# Shaping a minibinder against an oyster C1q-like protein

The target is complement C1q-like protein 4 from the oyster family, Ostreidae, and the sequence used here may cover just one domain of it. The site is a face made mostly of beta strands, with loops at its edges. An 80-residue minibinder starts out with its first helix and first strand laid against that face.

Target sequence: MQTTEELEAPQFFVEFSRDEFSPRPGQALEFDNILHDNMKSYDAMSGMYTFPLSGMYHVTVTMTVKRSTTMKLELMHNGDVVTSIEENYRGTSSKVISAREGDQLWVRKVNLGGSMLCKHTGFSGYLVSDMHTGMEDT

Starting binder: MSASEKLVELADLAHELAIQRGRELGADSRFHGPFARISRSPDYVELAAQARFRVGEDRFVRIRIRLRASADRLDVEVSQ

Structure prediction before any mutation:
């Protein structure tokens, strides 16, 4: 007899494991340490989270930077900037976004210069609702 | 307000509660690593979330948040 288990909502949590890293502007940050990814939707080589299910997601980027400089990151939904974070030490930013299955979520450095990301900078998200805001009745 | 709109509000509130609790516990890291379960019924929506705050090289403080919203009340539970 086969038992079907109810799955938790799609969710992921990834971070840097390197002590310091100087990302190239415009390119996806490659978070190398997958702490959680229940739908196996994050690709550490590309730095891309591919949404496994359409819906509303709460997404978060947490940044730790070397204090000597300021770093600006943008959270990208496909080609669109959904939020940014700019810090000279530590900070976090979050947003709820509407995503379709197959969309990509990724983080990029914006500013030029020698800013350094530190160990444990993180990137996470989870599905809040499988319906888009304002479309629940359709 | 739709159930999805309410769940969005609960997610934002859970984030703020986690940040506040992390500060109260002296957590050094400002990251939020959510692990969420969502329940709904005709009478309520519920979000149960966890946040992890780093307090050492390989140590986390876990904050658990349960929010249940019904037509005329919001039940809030924040625990470690």
């Amino acid at each position: 007899m086969q038992t079907t288990e109810e799955l938790e909502a799609p969710q992921f949590f990834v971070e840097f494991s390197r002590d310091e890293f100087s990302p190239r502007p415009g390119q996806a940050l490659e978070f190398d340490n997958i702490l959680h990814d229940n739908m196996k939707s994050y690709d550490a080589m590309s730095g891309m989270y591919t949404f496994p299910l359409s819906g509303m997601y709460h997404v978060t980027v947490t940044m730790t930077v070397k204090r000597s400089t300021t770093m600006k990151l943008e959270l990208m939904h496909n080609g669109d900037v959904v939020t940014s974070i700019e810090e000279n030490y530590r900070g976090t930013s979050s947003k709820v976004i509407s995503a379709r299955e197959g969309d990509q979520l990724w983080v990029r450095k914006v500013n030029l210069g020698g800013s350094m990301l530190c160990k444990h900078t993180g990137f996470s998200g989870y599905l809040v609702s499988d319906m888009h805001t304002g479309m629940e009745d359709t | 307000m739709s159930a999805s709109e309410k769940l969005v509000e609960l997610a934002d509130l859970a984030h703020e509660l986690a940040i506040q609790r992390g500060r109260e516990l002296g957590a050094d890291s400002r990251f939020h690593g959510p692990f969420a379960r969502i329940s709904r019924s005709p009478d309520y929506v519920e979000l149960a979330a966890q946040a992890r705050f780093r307090v050492g090289e390989d140590r986390f403080v876990r904050i658990r948040i349960r929010l249940r919203a019904s037509a005329d009340r919001l039940d809030v539970e924040v625990s470690q």

Every structure and every shift in binding described here is computed, and none is measured. A script chooses the changes, and each trial is built on and compared with the best design so far.

## Trial 1: P34F

Problem: Binder P34, in the first strand, rests against target Y126. If only changes that improve binding are worth keeping, does P34F qualify?

Solution: It doesn't; predicted binding goes down, and P34 stays. The variant cannot be placed on the target with confidence, but a phenyl ring may be too bulky beside Y126.

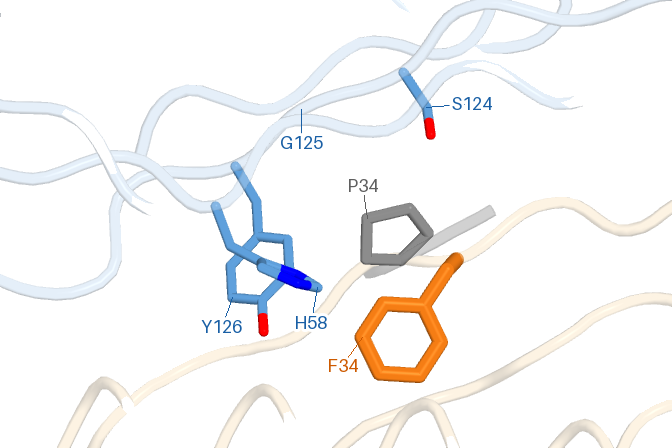
P34F beside target H58, S124 and Y126, with the old side chain in gray, the new one in orange and target residues in blue. Here and below, any dashes link polar atoms that lie close in one sampled model; only those that persist from model to model count as bonds in the text.

## Trial 2: A11Q and R37Y

Problem: Binder A11, in the first helix, packs against target H58 and V128, while R37, in the first strand, only grazes target E8. How do A11Q and R37Y together affect recognition?

Solution: Predicted recognition suffers badly, and both are dropped. No reliable bound structure emerges. Glutamine could crowd the space alanine fills, though this trial cannot separate the two changes.

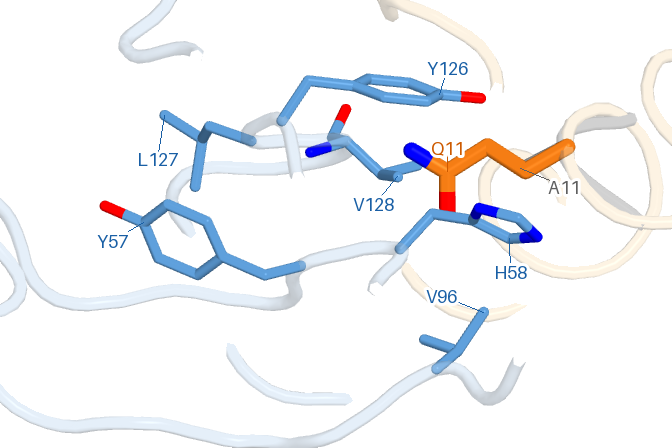
A11Q near target H58, V96, Y126 and V128, with the variant laid onto the earlier design's pose.

## Trial 3: E5S

Problem: Binder E5, in the first helix, has no lasting contact with the target. How does E5S change binding?

Solution: It erodes predicted binding and leaves the pose uncertain, so E5 stays. The contacts don't explain this, although serine generally supports a helix less well than glutamate.

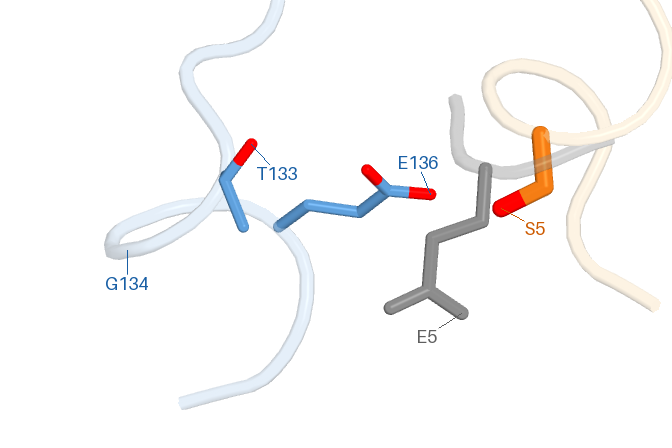
E5S near target T133, G134 and E136.

## Trial 4: S4Y

Problem: Binder S4, early in the first helix, hydrogen-bonds to target S129. What consequence does S4Y have for binding?

Solution: Predicted binding becomes weaker, with no trustworthy pose, and the change is discarded. Tyrosine also has a hydroxyl, but holds it beyond a large ring, probably too far out to keep serine's bond.

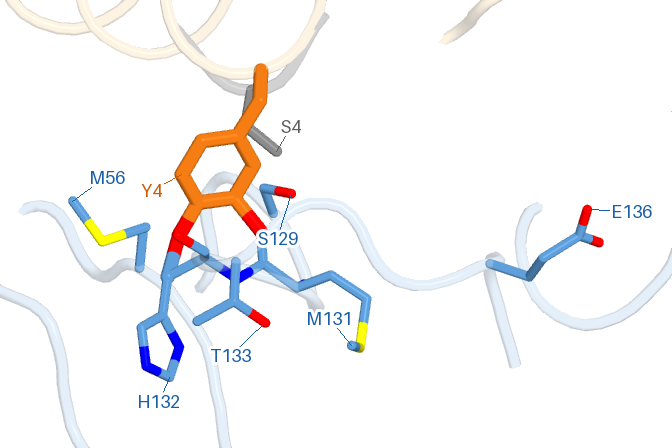
S4Y among target M56, S129, T133 and E136.

## Trial 5: S4T

Problem: Binder S4 still makes its hydrogen bond to target S129. How does the S4T variant compare with the best design so far in affinity?

Solution: It outperforms that design in the prediction and takes its place. T4 keeps the bond to S129, adds side-chain and backbone hydrogen bonds to target E136, and packs against S129, T133 and E136. Unlike tyrosine, threonine keeps its hydroxyl near the backbone, and its extra methyl likely fills a small gap.

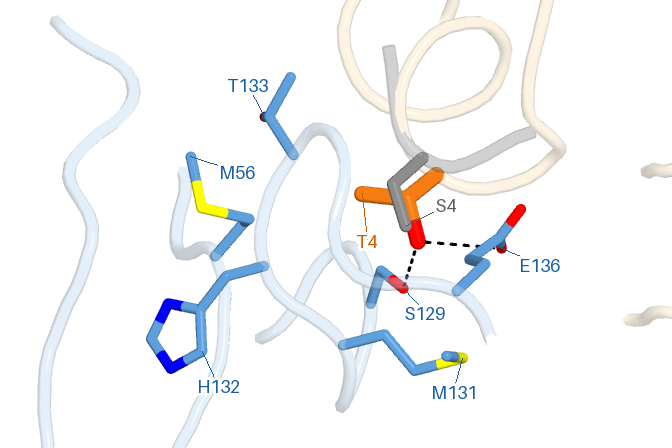
S4T among target M56, S129, T133 and E136.

## Trial 6: A11L

Problem: In the current design, binder A11 sits against target H58. Does A11L earn a place by improving binding?

Solution: It doesn't; predicted binding drops sharply, and A11 stays. The model finds no convincing pose. Both polar glutamine and greasy leucine have now appeared here in poorly scoring variants, which suggests that size is the obstacle.

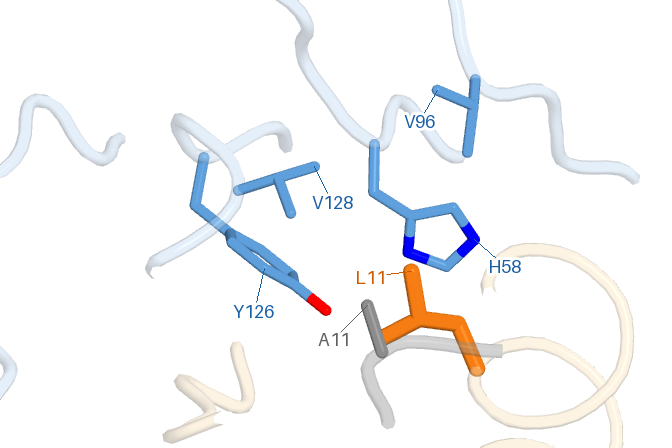
A11L facing target H58, V96, Y126 and V128.

## Trial 7: R40Q

Problem: Binder R40, in the first strand, forms a salt bridge with target E136, a hydrogen bond with target S129 and a backbone-to-backbone bond with target E5. What does R40Q do to recognition?

Solution: Recognition is predicted to suffer, so R40 is kept. Q40 holds no persistent contact with the target. Shorter and uncharged, glutamine probably lacks both the reach and the attraction that tie arginine to E136.

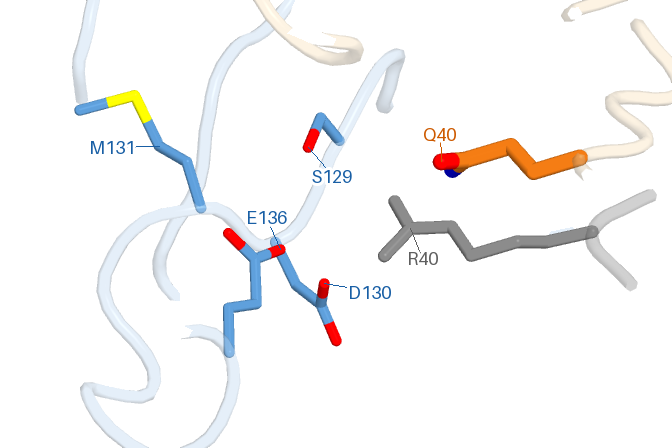
R40Q near target S129, D130 and E136.

## Trial 8: V8M

Problem: Binder V8, in the first helix, nestles against target M56 and V96. Briefly, how does V8M change binding?

Solution: It erodes modelled binding, and V8 stays. M8 touches the same two residues, and binder E57 even gains a salt bridge with target K119, so the contacts don't account for the loss. Compact valine may simply fit this hydrophobic patch better than long, flexible methionine.

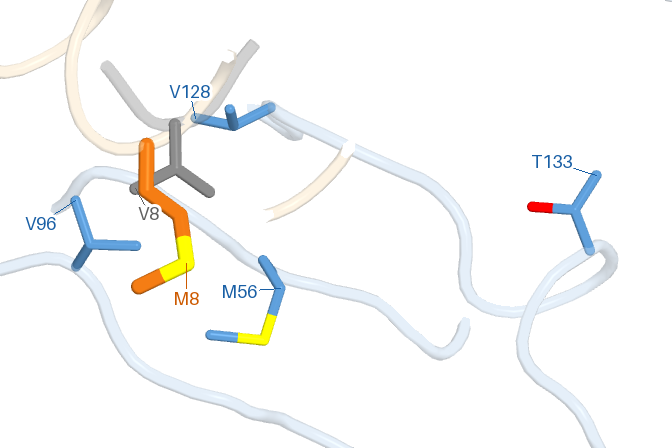
V8M against target M56, V96 and V128.

## Trial 9: R40Y

Problem: Binder R40 retains its links to target E5, S129 and E136. What follows for binding from R40Y?

Solution: Predicted binding becomes much weaker, and the change is set aside. The pose is too uncertain to read. Like glutamine, tyrosine cannot form the salt bridge, and its rigid ring may also be harder to accommodate.

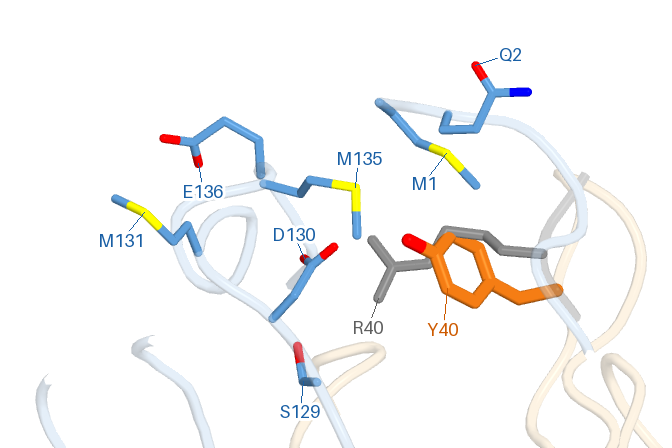
R40Y near target S129, D130, M131 and E136.

## Trial 10: R30H

Problem: Binder R30, in the first strand, now leans on target H120. How does the affinity of the R30H variant compare with that of the best design so far?

Solution: Its predicted affinity is higher, and H30 is carried forward. The histidine packs against target T62 and R90 instead. A shorter, mostly neutral side chain can plausibly settle beside R90 without the repulsion another arginine would meet.

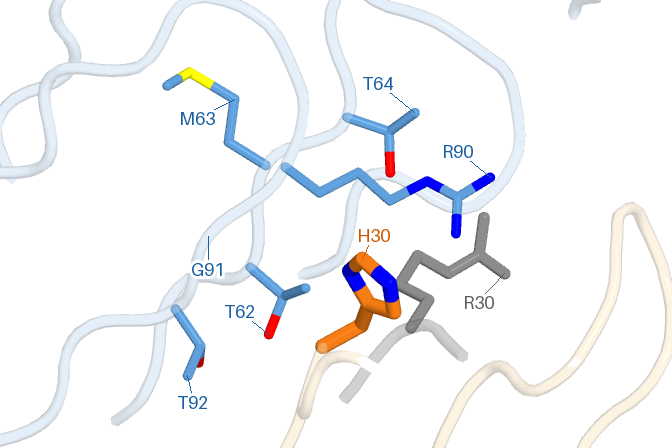
R30H near target T62, T64 and R90, with the old binder laid onto the new pose.

## Trial 11: A11F

Problem: Binder A11 lies against target H58 and V128. Does A11F qualify as an improvement?

Solution: It doesn't; computed binding falls steeply, and A11 remains. Again there is no dependable pose. Every larger residue tried here fits the same reading: the helix seems to lie so close to the target that there is little room beyond a methyl group.

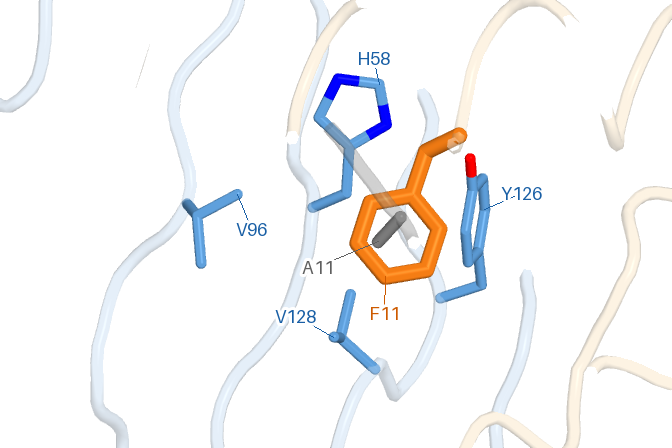
A11F facing target H58, V96, Y126 and V128.

## Trial 12: H30N and F35L

Problem: In the binder's first strand, H30 packs against target T62 and R90, and F35 against target Q11. What effect do H30N and F35L together have on recognition?

Solution: Predicted recognition improves, and both are kept. N30 retains histidine's contacts, touches target G91 and hydrogen-bonds to target T64. L35 packs against target H36 as well as Q11. A small amide may suit the threonines, and leucine may fit more easily than a ring, but neither change can be credited alone.

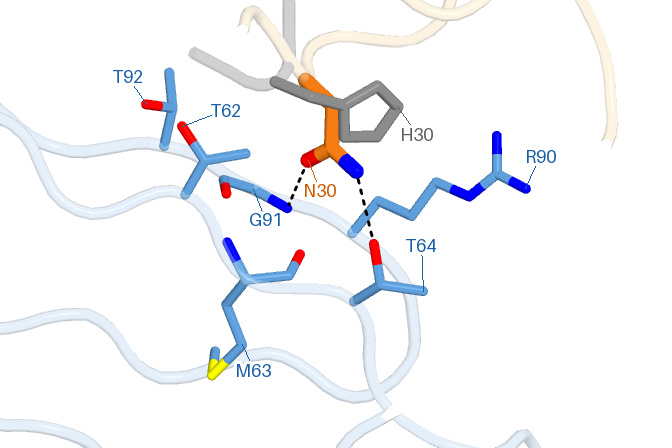
H30N among target T62, T64, R90 and G91.

## Trial 13: F31S and A36Y

Problem: In the same strand, binder F31 makes a backbone hydrogen bond to target T62. Binder A36 makes one to target Q11 and packs against target Y126. In short, how do F31S and A36Y change binding?

Solution: They erode predicted binding severely, and neither is kept. With no credible pose, the cause is unclear. Serine gives up a large hydrophobic surface, while tyrosine adds bulk at a close contact, and either could matter.

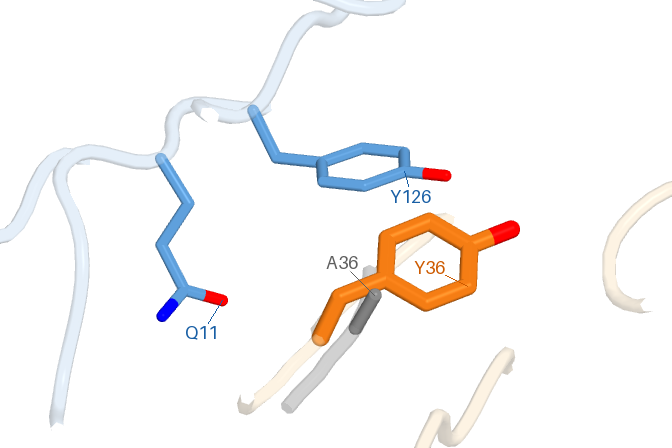
A36Y beside target Q11 and Y126.

## Trial 14: A36F

Problem: Binder A36 still bonds to target Q11 through its backbone and touches target Y126. What consequence does A36F have on its own?

Solution: Predicted binding becomes far weaker, so A36 stays. The variant has no well-defined pose. A ring here is enough to do the damage, perhaps by pushing the strand away from Q11, and the same could apply to the tyrosine in trial 13.

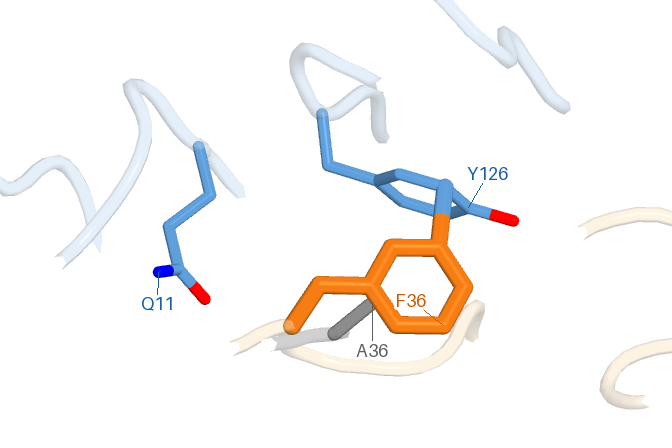
A36F beside target Q11 and Y126.

## Trial 15: P34A

Problem: Binder P34 continues to rest on target Y126. How does the P34A variant measure up to the best design so far in affinity?

Solution: It comes out ahead in the prediction and is adopted. A34 makes a backbone hydrogen bond to target S124, although binder D28 loses its salt bridge with target R90. Alanine supplies the backbone NH that proline lacks. So does phenylalanine, which suggests that the side chain must also be small for the strand to draw close.

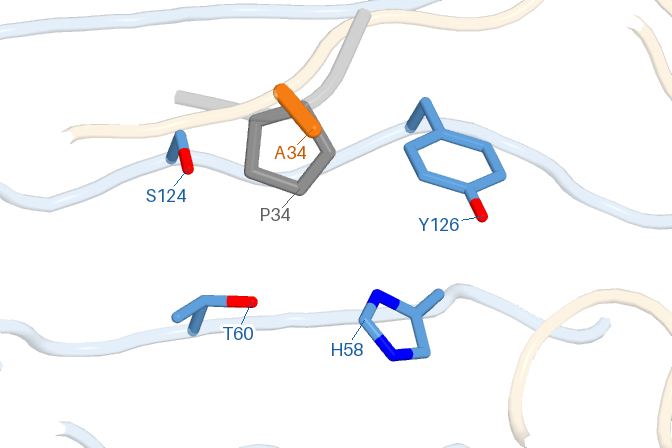
P34A near target H58, T60, S124 and Y126.

## Trial 16: I65V

Problem: Binder I65, in the third strand, makes no regular contact with the target. Does I65V clear the bar of improving binding?

Solution: It doesn't; predicted binding is essentially flat, and I65 stays. V65 likewise stays clear of the target. Both residues are branched and comfortable in strands, so the swap probably disturbs little.

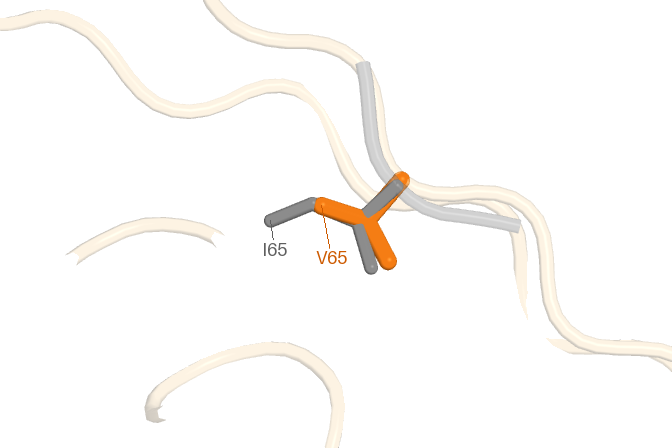
I65V, with no target residue close enough to be drawn.

## Trial 17: F31P and A36G

Problem: Binder F31 now packs against target T60 and T92, while A36 keeps its backbone bond to target Q11 and its contact with target Y126. How do F31P and A36G together affect recognition?

Solution: Predicted recognition suffers, and both are dropped. P31 touches T92 and makes a backbone bond to target T62 but loses T60, while G36 keeps the Q11 bond but loses Y126. Elsewhere, binder A11 gains contact with target V128, N30 with target G91, and D28 regains its salt bridge to target R90. The lost packing may outweigh these gains, though the blame cannot be divided between the changes.

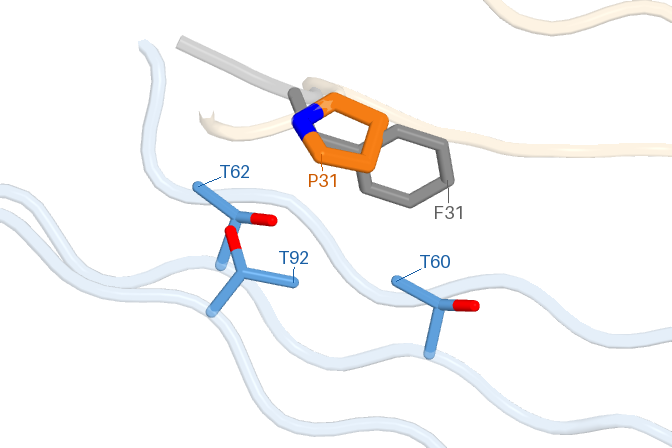
F31P against target T60, T62 and T92.

## What this target wants from a binder

The best design overall comes from trial 15 and differs from the start by S4T, R30N, P34A and F35L. Its predicted binding is far better than the starting design's, and its interface is modelled with confidence.

Final binder: MSATEKLVELADLAHELAIQRGRELGADSNFHGALARISRSPDYVELAAQARFRVGEDRFVRIRIRLRASADRLDVEVSQ

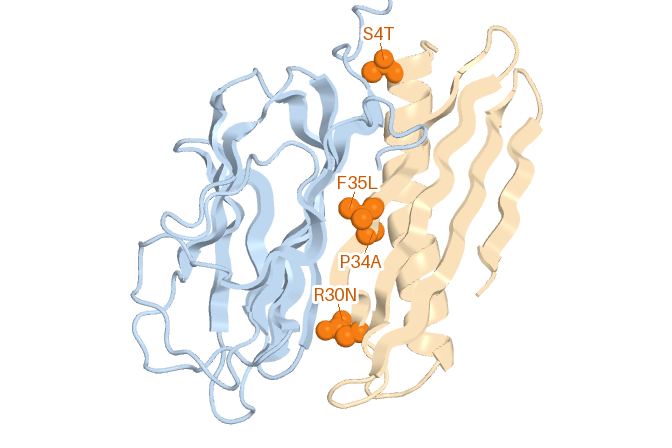
The whole final complex, with the target in pale blue, the binder in pale orange and the side chains that differ from the start as orange spheres.

Along the binder's first helix, the predictions favor compact side chains: threonine at 4 to bond with target S129 and E136, valine at 8 on target M56 and V96, and alanine at 11 against target H58. Binder H15, never varied, extends this surface to target S94.

Along the first strand, they favor alanines at 34 and 36, whose backbones bond to target S124 and Q11. Position 30 does better with a shorter, neutral polar residue beside target R90, and position 40 with an arginine that reaches target E136. Binder F31, on target T60 and T92, and L35, on target Q11, F12, F13 and H36, provide hydrophobic packing, though neither position was changed in isolation.

The predictions argue against bulk at binder positions 4, 11, 34 and 36, against removing the positive charge at 40, and against assuming that a residue with no steady contact, like binder E5, is free to change. Overall, they favor a binder whose helix and strand lie close to this face, with a long charged side chain reaching out to the neighboring loop.